# Nanobody design against a YraN family protein from Alicyclobacillus

Target sequence: MFIRLDNRRQTGRWGEQFAVEYLTRSLGWAVLEQNWRAPIGEIDIIAESRGELVLVEVRTRRSPGFGTAVDSVGIRKQRRLYLLARWLVSTPAYARFRDSVRIDVIGLQYDGGRFTRIEHIRSVGIDAM

Starting nanobody, numbered sequentially rather than by an antibody scheme: EVQLVESGGGLVQTGGSLRLSCTASGSLSSFRSLGWYRQVPGTQYELVAGITSSGRITYEDSVKGRFTISRDNAKNTLYLQMNSLKPEDTGMYYCAGLIRRNGDISWGQGTQVTVSS

Computed backbone of the complex, before any changes:
């Protein structure tokens, strides 16, 4: 097992790369940045679609599970993503989007050495706090 | 409105050290989270180090082990101790905080750090 790495971490990095290819090649979106960080956490992918800033959360599963990968984005995670969006649009590069931000979730199933399923949920809800 | 003011930047040789200070006009407890960002002109802001109200600390990978974020609540001051400085650490360093009361982000004006080879 000398080549075995943390499979969850490795799968997550491959999932983000796959999501970027999907967003750019299949949807034609501009991917502006990956892995943007604030004191409270990280935004996986920052993209732009039709003048709207889209924060993309990527969720990858390695085993058959109950429900889909996107079903696991709960209220705590949604609130954290909202706060990350506020951090992001407070910077000069993204300030123009302060009223045009949304959150998408991409769920991926990883099985047999490849991604077998992709789900893209657009504009998941954000409760203002 | 709580304001943040940075100080402690300057010119230093590779391998040197600097300590940045960020003094708040009010209590640091007014912030849900605080952090240091840096920017090289023409690039985007990069988180260098962050600290939450619960004390969780985050560092950018290239500064881990060299930089230390800390705070002194009695002095309402956030610090960034920067050791083993490299030319790629050159940039404008900003202190920022998420204000607990209204969720706004307060930014300082920045302090320049220049690391010569």
């Amino acid at each position: 097992m000398f080549i075995r790495l943390d499979n969850r971490r490795q799968t997550g990095r491959w999932g983000e790369q796959f999501a970027v290819e999907y967003l750019t090649r299949s949807l034609g979106w501009a991917v502006l940045e990956q892995n943007w960080r604030a004191p409270i956490g990280e935004i996986d992918i920052i993209a732009e679609s039709r003048g709207e800033l889209v924060l993309v959360e990527v969720r990858t599963r390695r085993s058959p599970g109950f429900g889909t990968a996107v079903d696991s984005v709960g209220i705590r995670k949604q609130r954290r993503l909202y706060l990350l969006a506020r951090w992001l649009v407070s910077t000069p590069a993204y300030a123009r989007f302060r009223d045009s931000v949304r959150i998408d979730v991409i769920g991926l199933q990883y099985d047999g050495g490849r991604f077998t399923r992709i789900e893209h949920i657009r504009s998941v809800g954000i409760d203002a706090m | 409105e709580v304001q943040l003011v940075e100080s402690g930047g300057g010119l230093v040789q590779t391998g040197g050290s600097l300590r940045l200070s960020c003094t708040a006009s009010g209590s640091l407890s007014s912030f849900r989270s605080l952090g240091w960002y840096r920017q090289v002109p023409g690039t985007q802001y990069e988180l260098v180090a962050g600290i939450t109200s619960s004390g969780r600390i985050t560092y950018e990978d290239s500064v881990k082990g060299r930089f230390t974020i800390s705070r002194d609540n009695a002095k309402n001051t956030l610090y960034l101790q920067m050791n083993s400085l490299k030319p790629e650490d050159t940039g404008m360093y900003y202190c920022a905080g998420l204000i607990r009361r209204n969720g706004d982000i307060s930014w300082g004006q920045g302090t320049q750090v220049t690391v010569s080879s």

All structures and effects on binding here are computed predictions, with no experiment behind them.

Mutant 1. With T58S in CDR2, predicted binding is improved over the starting design. The nanobody's Thr58 only grazes target Arg37 and Pro39, and the smaller serine grazes Pro39 alone. Elsewhere, nanobody Arg32 stops packing against target Leu83. These contacts do not explain the gain, but the mutant becomes the running best.

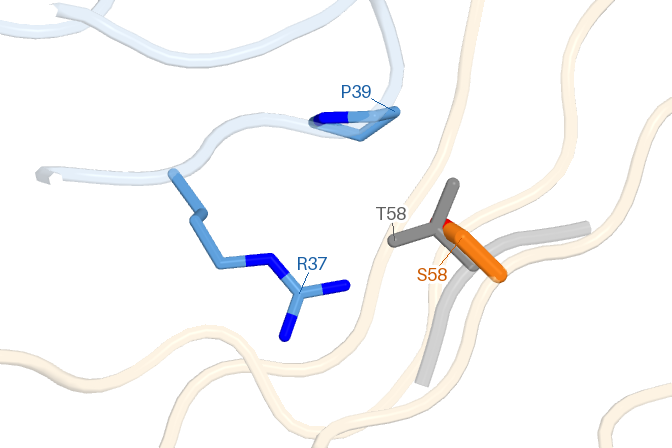
T58S beside target Arg37 and Pro39, with the old side chain in gray, the new one in orange and target residues in blue. Throughout, dashed lines are the polar contacts of just the one model drawn; the text goes by what most predictions agree on, which may be fewer bonds.

Mutant 2. A96G/I105V, both in CDR3, is expected to enhance affinity. Ala96 packs against Trp87 on a target helix, whereas glycine scarcely reaches it, and Val105 keeps isoleucine's contacts with target Trp87 and Ser90. Nanobody Ser33 gains a hydrogen bond to Trp87, and nanobody Trp107 shifts its packing from target Thr91 to Trp87. Smaller side chains may let the large indole ring settle better, though neither substitution can be credited alone. Both are carried forward.

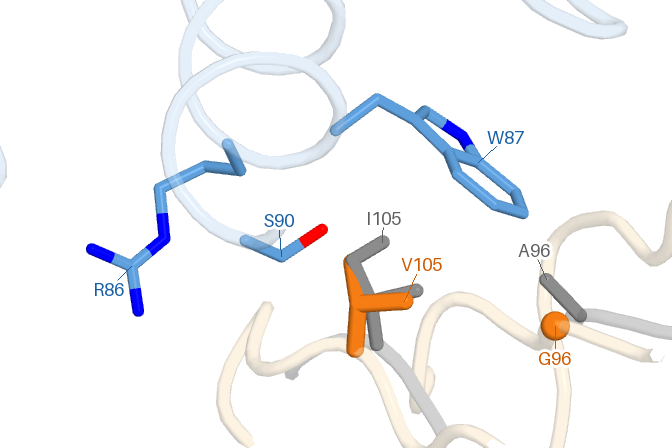
A96G/I105V with target Arg86, Trp87 and Ser90.

Mutant 3. Predicted binding is sharply reduced by G96Q/G103S in CDR3, and no reliable complex is modelled. In the running best, Gly96 lies at the edge of target Trp87, and Gly103 makes a backbone hydrogen bond to target Arg86. Glutamine may crowd the tryptophan, but its effect cannot be separated from the serine's. Neither is kept.

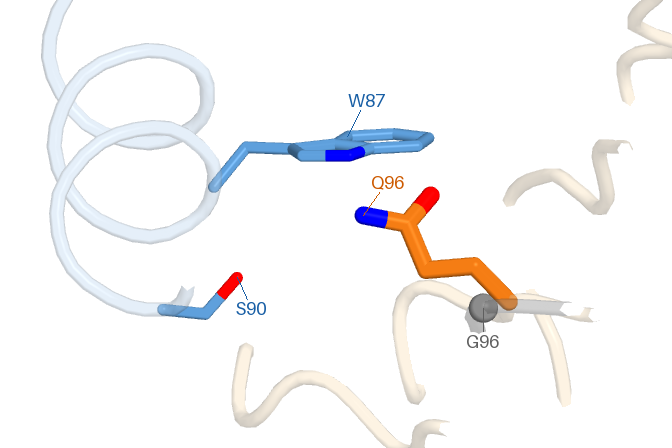
G96Q with target Trp87 and Ser90.

Mutant 4. G97Y/G103Q, also in CDR3, is expected to reduce affinity greatly, leaving the binding orientation uncertain. Like its neighbor, nanobody Gly97 makes only slight contact with target Trp87, and there may be no room for a tyrosine ring. The glutamine could also disturb the backbone bond to target Arg86. The pair is dropped.

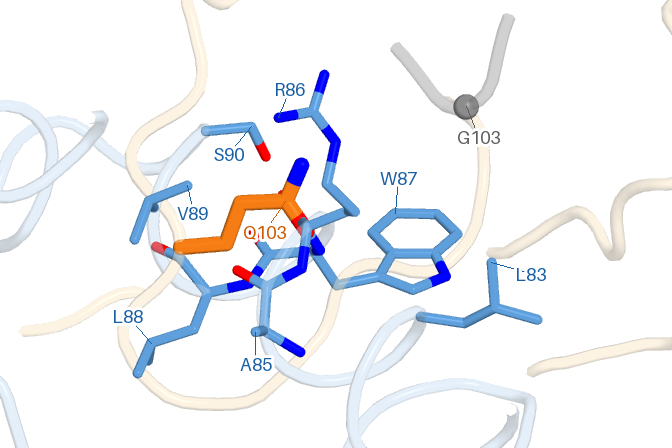
G103Q, overlaid on the earlier design's pose, with target Leu83, Arg86, Trp87 and Ser90.

Mutant 5. For R56Y/G96I, predicted binding is much reduced, with no dependable structure to inspect. The substitutions remove CDR2 Arg56, which hydrogen-bonds to the backbone of target Ile40, and put a branched side chain next to target Trp87. Either could contribute, and mutant 2 remains the running best.

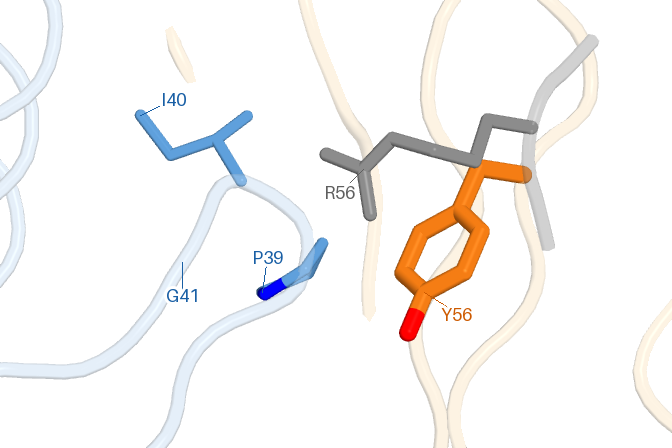
R56Y with target Pro39, Ile40 and Gly41.

Mutant 6. S33G in CDR1 leaves predicted binding essentially unchanged. The serine packs against target Pro39 and hydrogen-bonds to target Trp87, while glycine only brushes these two and Ile40. Nanobody Tyr37, in the framework, picks up a hydrogen bond to Trp87 and loses its packing against target Trp36. That replacement bond may explain why the serine is dispensable. Ser33 stays.

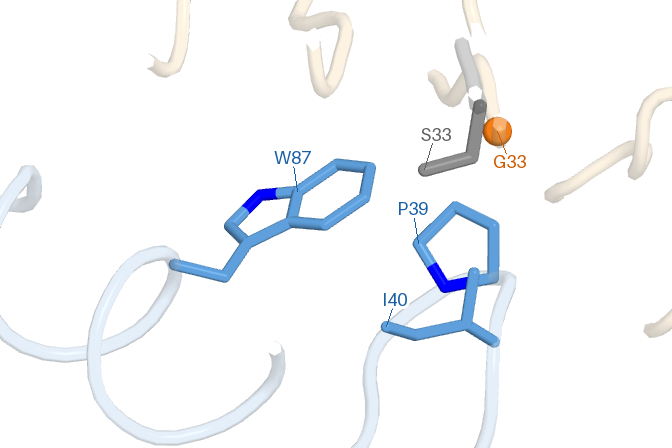
S33G with target Pro39, Ile40 and Trp87.

Mutant 7. R32S/G103Y is expected to enhance affinity. In CDR1, Arg32 sits close to the like-charged target Arg79, and serine removes that pairing without making a steady contact of its own. In CDR3, Tyr103 retains glycine's backbone bond to target Arg86 and adds packing against target Tyr82, Leu83 and Met129. Both less repulsion and more buried nonpolar surface plausibly help. This is the new running best.

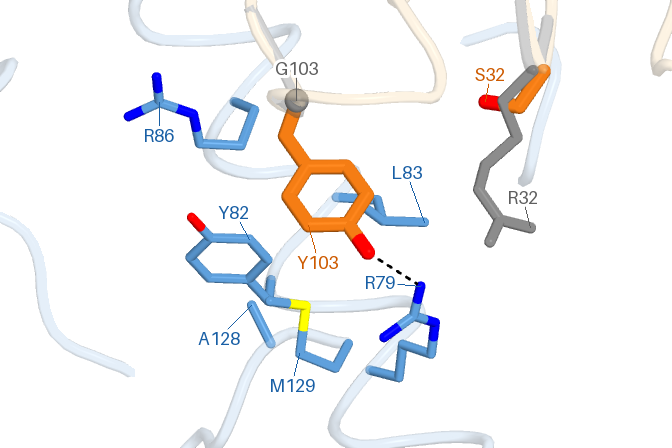
R32S/G103Y with target Arg79, Tyr82, Leu83, Arg86 and Met129.

Mutant 8. Predicted binding is reduced with G96I/L98M in CDR3. Ile96 packs against target Trp87, and Met98 keeps leucine's contacts with target Leu83 and Trp87. Nanobody Trp107 regains target Thr91, but nanobody Ser33 and Tyr37 both lose their packing against target Pro39, and the bond from Ser33 to Trp87 disappears. Added bulk at the tryptophan may push neighboring contacts apart. Neither substitution is retained.

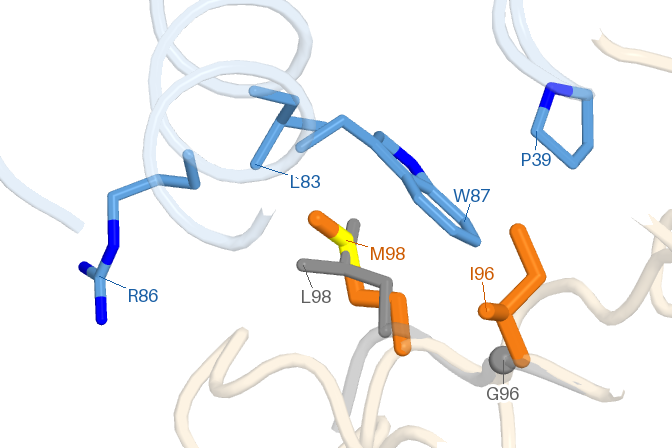
G96I/L98M with target Pro39, Leu83, Arg86 and Trp87.

Mutant 9. L98V alone is expected to reduce affinity severely. The nanobody's leucine spans target Leu83 and Trp87, one helical turn apart, but the shorter valine reaches only Trp87. Nanobody Ser33 also loses target Pro39, while nanobody Val105 gains packing against target Arg86. Position 98 appears to need enough length to cover both hydrophobic residues, and Leu98 stays.

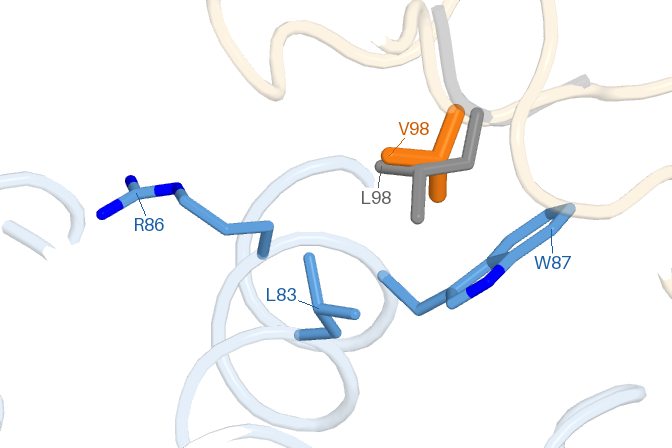
L98V with target Leu83, Arg86 and Trp87.

Mutant 10. Y103G/V105I restores two starting CDR3 residues, and predicted binding is reduced. Gly103 keeps the backbone bond to target Arg86 but gives up the packing against target Tyr82, Leu83 and Met129. Ile105 adds Arg86 to valine's contacts with target Trp87 and Ser90. Losing the ring is the likelier cause, though it is not isolated. The running best stands.

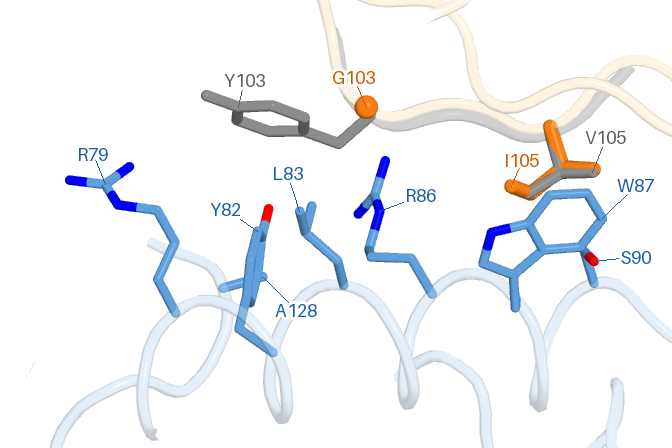
Y103G/V105I with target Tyr82, Leu83, Arg86, Trp87 and Ser90.

Mutant 11. With Y59Q in CDR2, predicted binding is about the same. Tyr59 makes a backbone hydrogen bond with target Arg37, whereas glutamine has no lasting contact with the target. The bond therefore seems to contribute little. The substitution is not adopted.

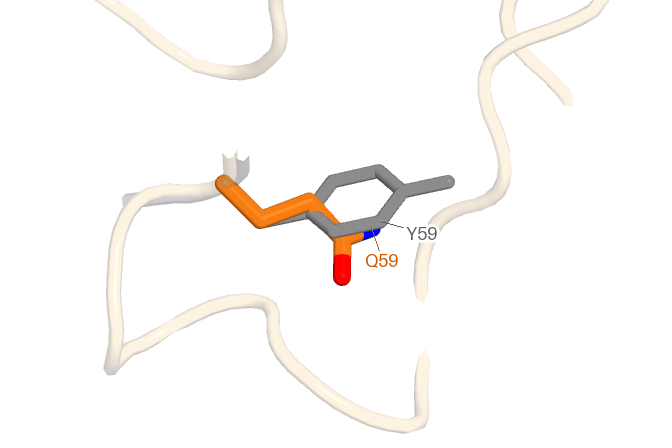
Y59Q, with no target residue near enough to be drawn.

Mutant 12. Y103E in CDR3 is expected to have little effect on affinity. Glutamate gives up the ring's packing against target Tyr82 and Met129, but forms a salt bridge with target Arg79 and a hydrogen bond to Tyr82. The contact with target Leu83 and the backbone bond to target Arg86 persist. Charge pairing apparently makes up for aromatic packing at this partly basic, partly nonpolar site. Tyr103 is retained.

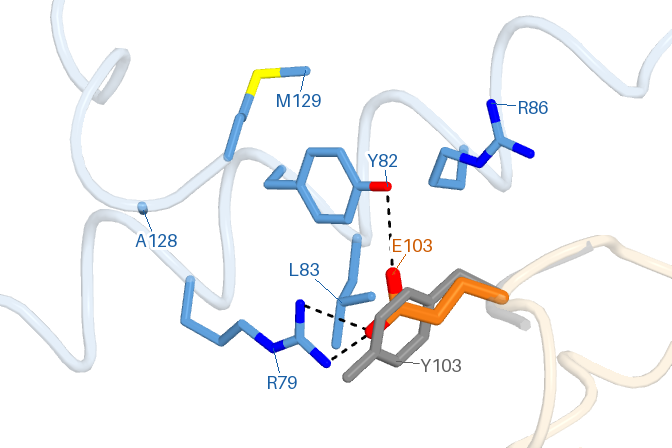
Y103E with target Arg79, Tyr82, Leu83, Arg86 and Met129.

Mutant 13. S32K/D104G is expected to reduce affinity. In CDR1, lysine packs against target Leu83, where serine has no steady contact, but returns a positive charge to a position that can approach target Arg79. In CDR3, glycine removes the salt bridge from Asp104 to target Arg86. Both make the nanobody more positive opposite an arginine-rich helix, which may explain the loss. Both are discarded.

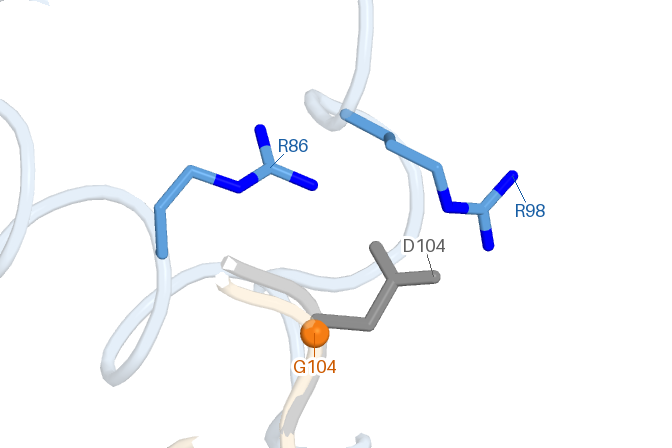
D104G with target Arg86 and Arg98.

Mutant 14. Predicted binding is practically unchanged by R56M in CDR2. In the running best, Arg56 lies near the like-charged target Arg80, and methionine makes no stable target contact. Removing this charge brings no clear benefit, suggesting that any repulsion here is weak. Arg56 stays.

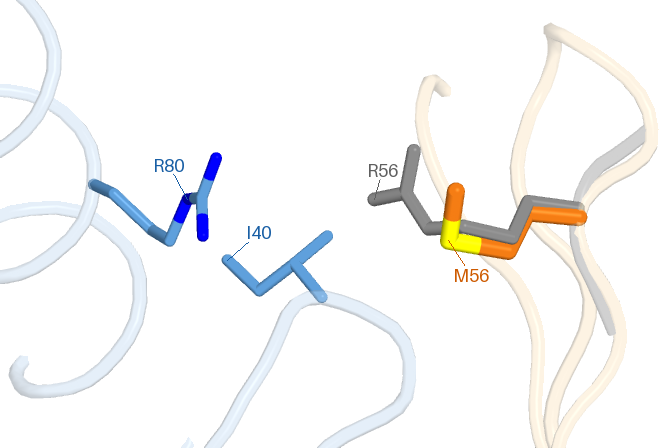
R56M with target Ile40 and Arg80.

Mutant 15. G50E in CDR2 is expected to reduce affinity drastically, and no trustworthy complex emerges. The nanobody's Gly50 lightly touches Pro39 in a target loop. Glutamate probably forces bulk and charge into a tight, nonpolar space. The glycine is kept.

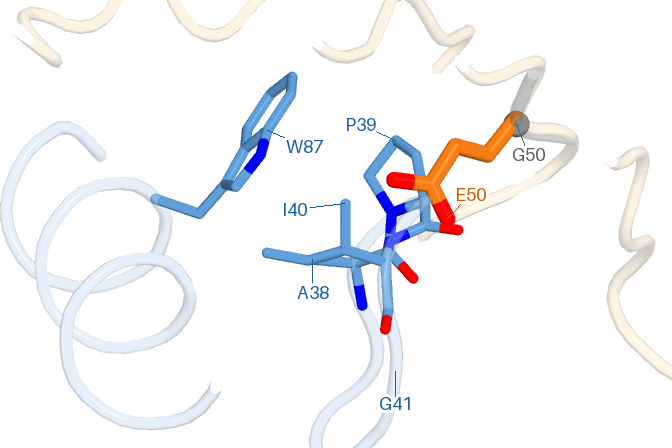
G50E, overlaid on the earlier design's pose, with target Ala38, Pro39, Ile40 and Trp87.

Mutant 16. With G97Y/Y103R in CDR3, predicted binding is greatly reduced and the nanobody cannot be placed reliably. Arginine replaces the ring that packs against target Tyr82, Leu83 and Met129, and would put a positive charge near target Arg79 and Arg86. Tyr97 is shared with mutant 4, making crowding at target Trp87 a common suspect, though neither mutant tests it alone. The pair is not carried forward.

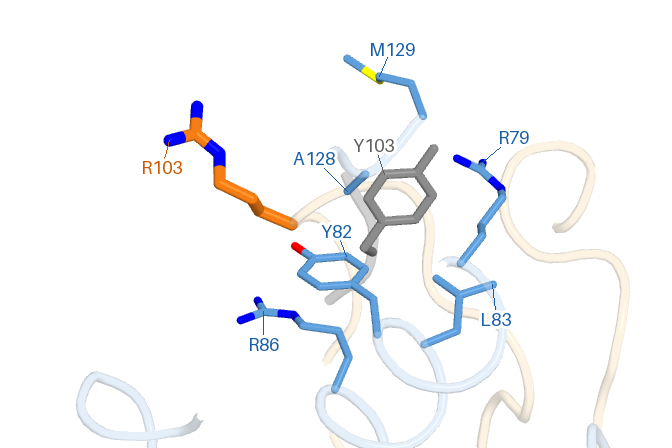
Y103R, overlaid on the earlier design's pose, with target Arg79, Tyr82, Leu83, Arg86 and Met129.

Mutant 17. G97A in CDR3 leaves predicted binding roughly unchanged. Alanine, like glycine, only skims target Trp87. A methyl group seems to fit without adding useful contact, and the running best keeps Gly97.

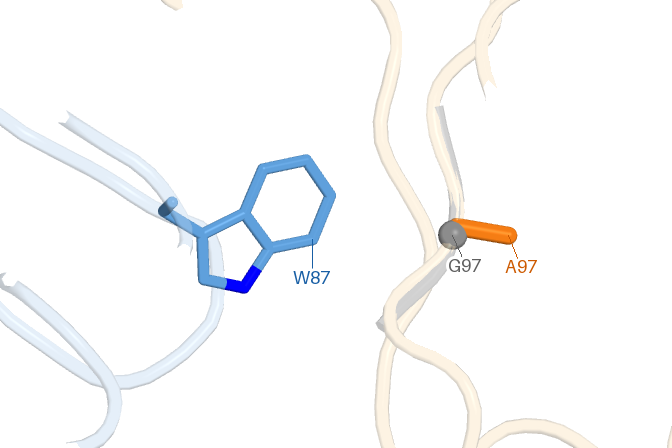
G97A with target Trp87.

The best design overall is mutant 7, which carries R32S/T58S/A96G/G103Y/I105V. Its interface is modelled with confidence, and its predicted binding is greatly improved over the starting design.

Final sequence: EVQLVESGGGLVQTGGSLRLSCTASGSLSSFSSLGWYRQVPGTQYELVAGITSSGRISYEDSVKGRFTISRDNAKNTLYLQMNSLKPEDTGMYYCGGLIRRNYDVSWGQGTQVTVSS

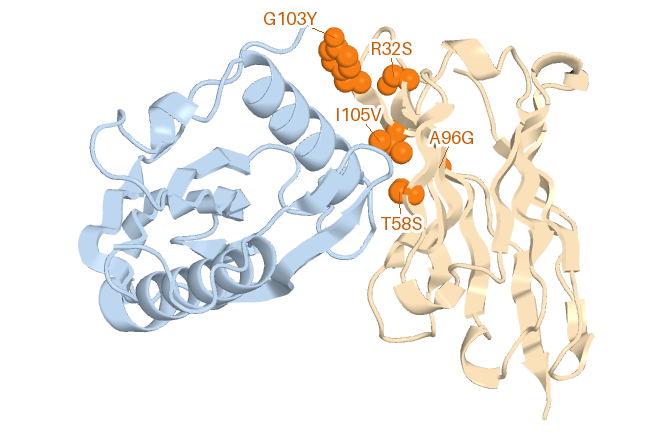
The final complex, with the target in pale blue, the nanobody in pale orange and side chains that differ from the start as orange spheres.

The predictions favor a nanobody that encloses target Trp87 with hydrophobic side chains, supplied here by Tyr37, Leu98, Val105 and Trp107. Position 98 is best served by leucine, which also reaches target Leu83. The framework covers further ground, although its residues are not varied here: Tyr37 and Leu47 lie against the target from Trp36 to Pro39, Tyr45 meets target Thr91 and Pro92, and Trp107 hydrogen-bonds to target Ser90.

Opposite target Arg79 and Arg86, the models prefer neutral or acidic residues. That means serine at nanobody position 32, aspartate at 104, and either a packing tyrosine or a salt-bridging glutamate at 103. Nanobody positions 33, 56 and 59 each tolerate a substitution that removes contacts.

The predictions argue against shortening nanobody Leu98 to valine, adding positive charge opposite those arginines, and enlarging the residues closest to target Pro39 and Trp87. They favor glycine at nanobody positions 50 and 96, and glycine or alanine at 97, although the evidence against bulk at 96 and 97 comes only from double mutants.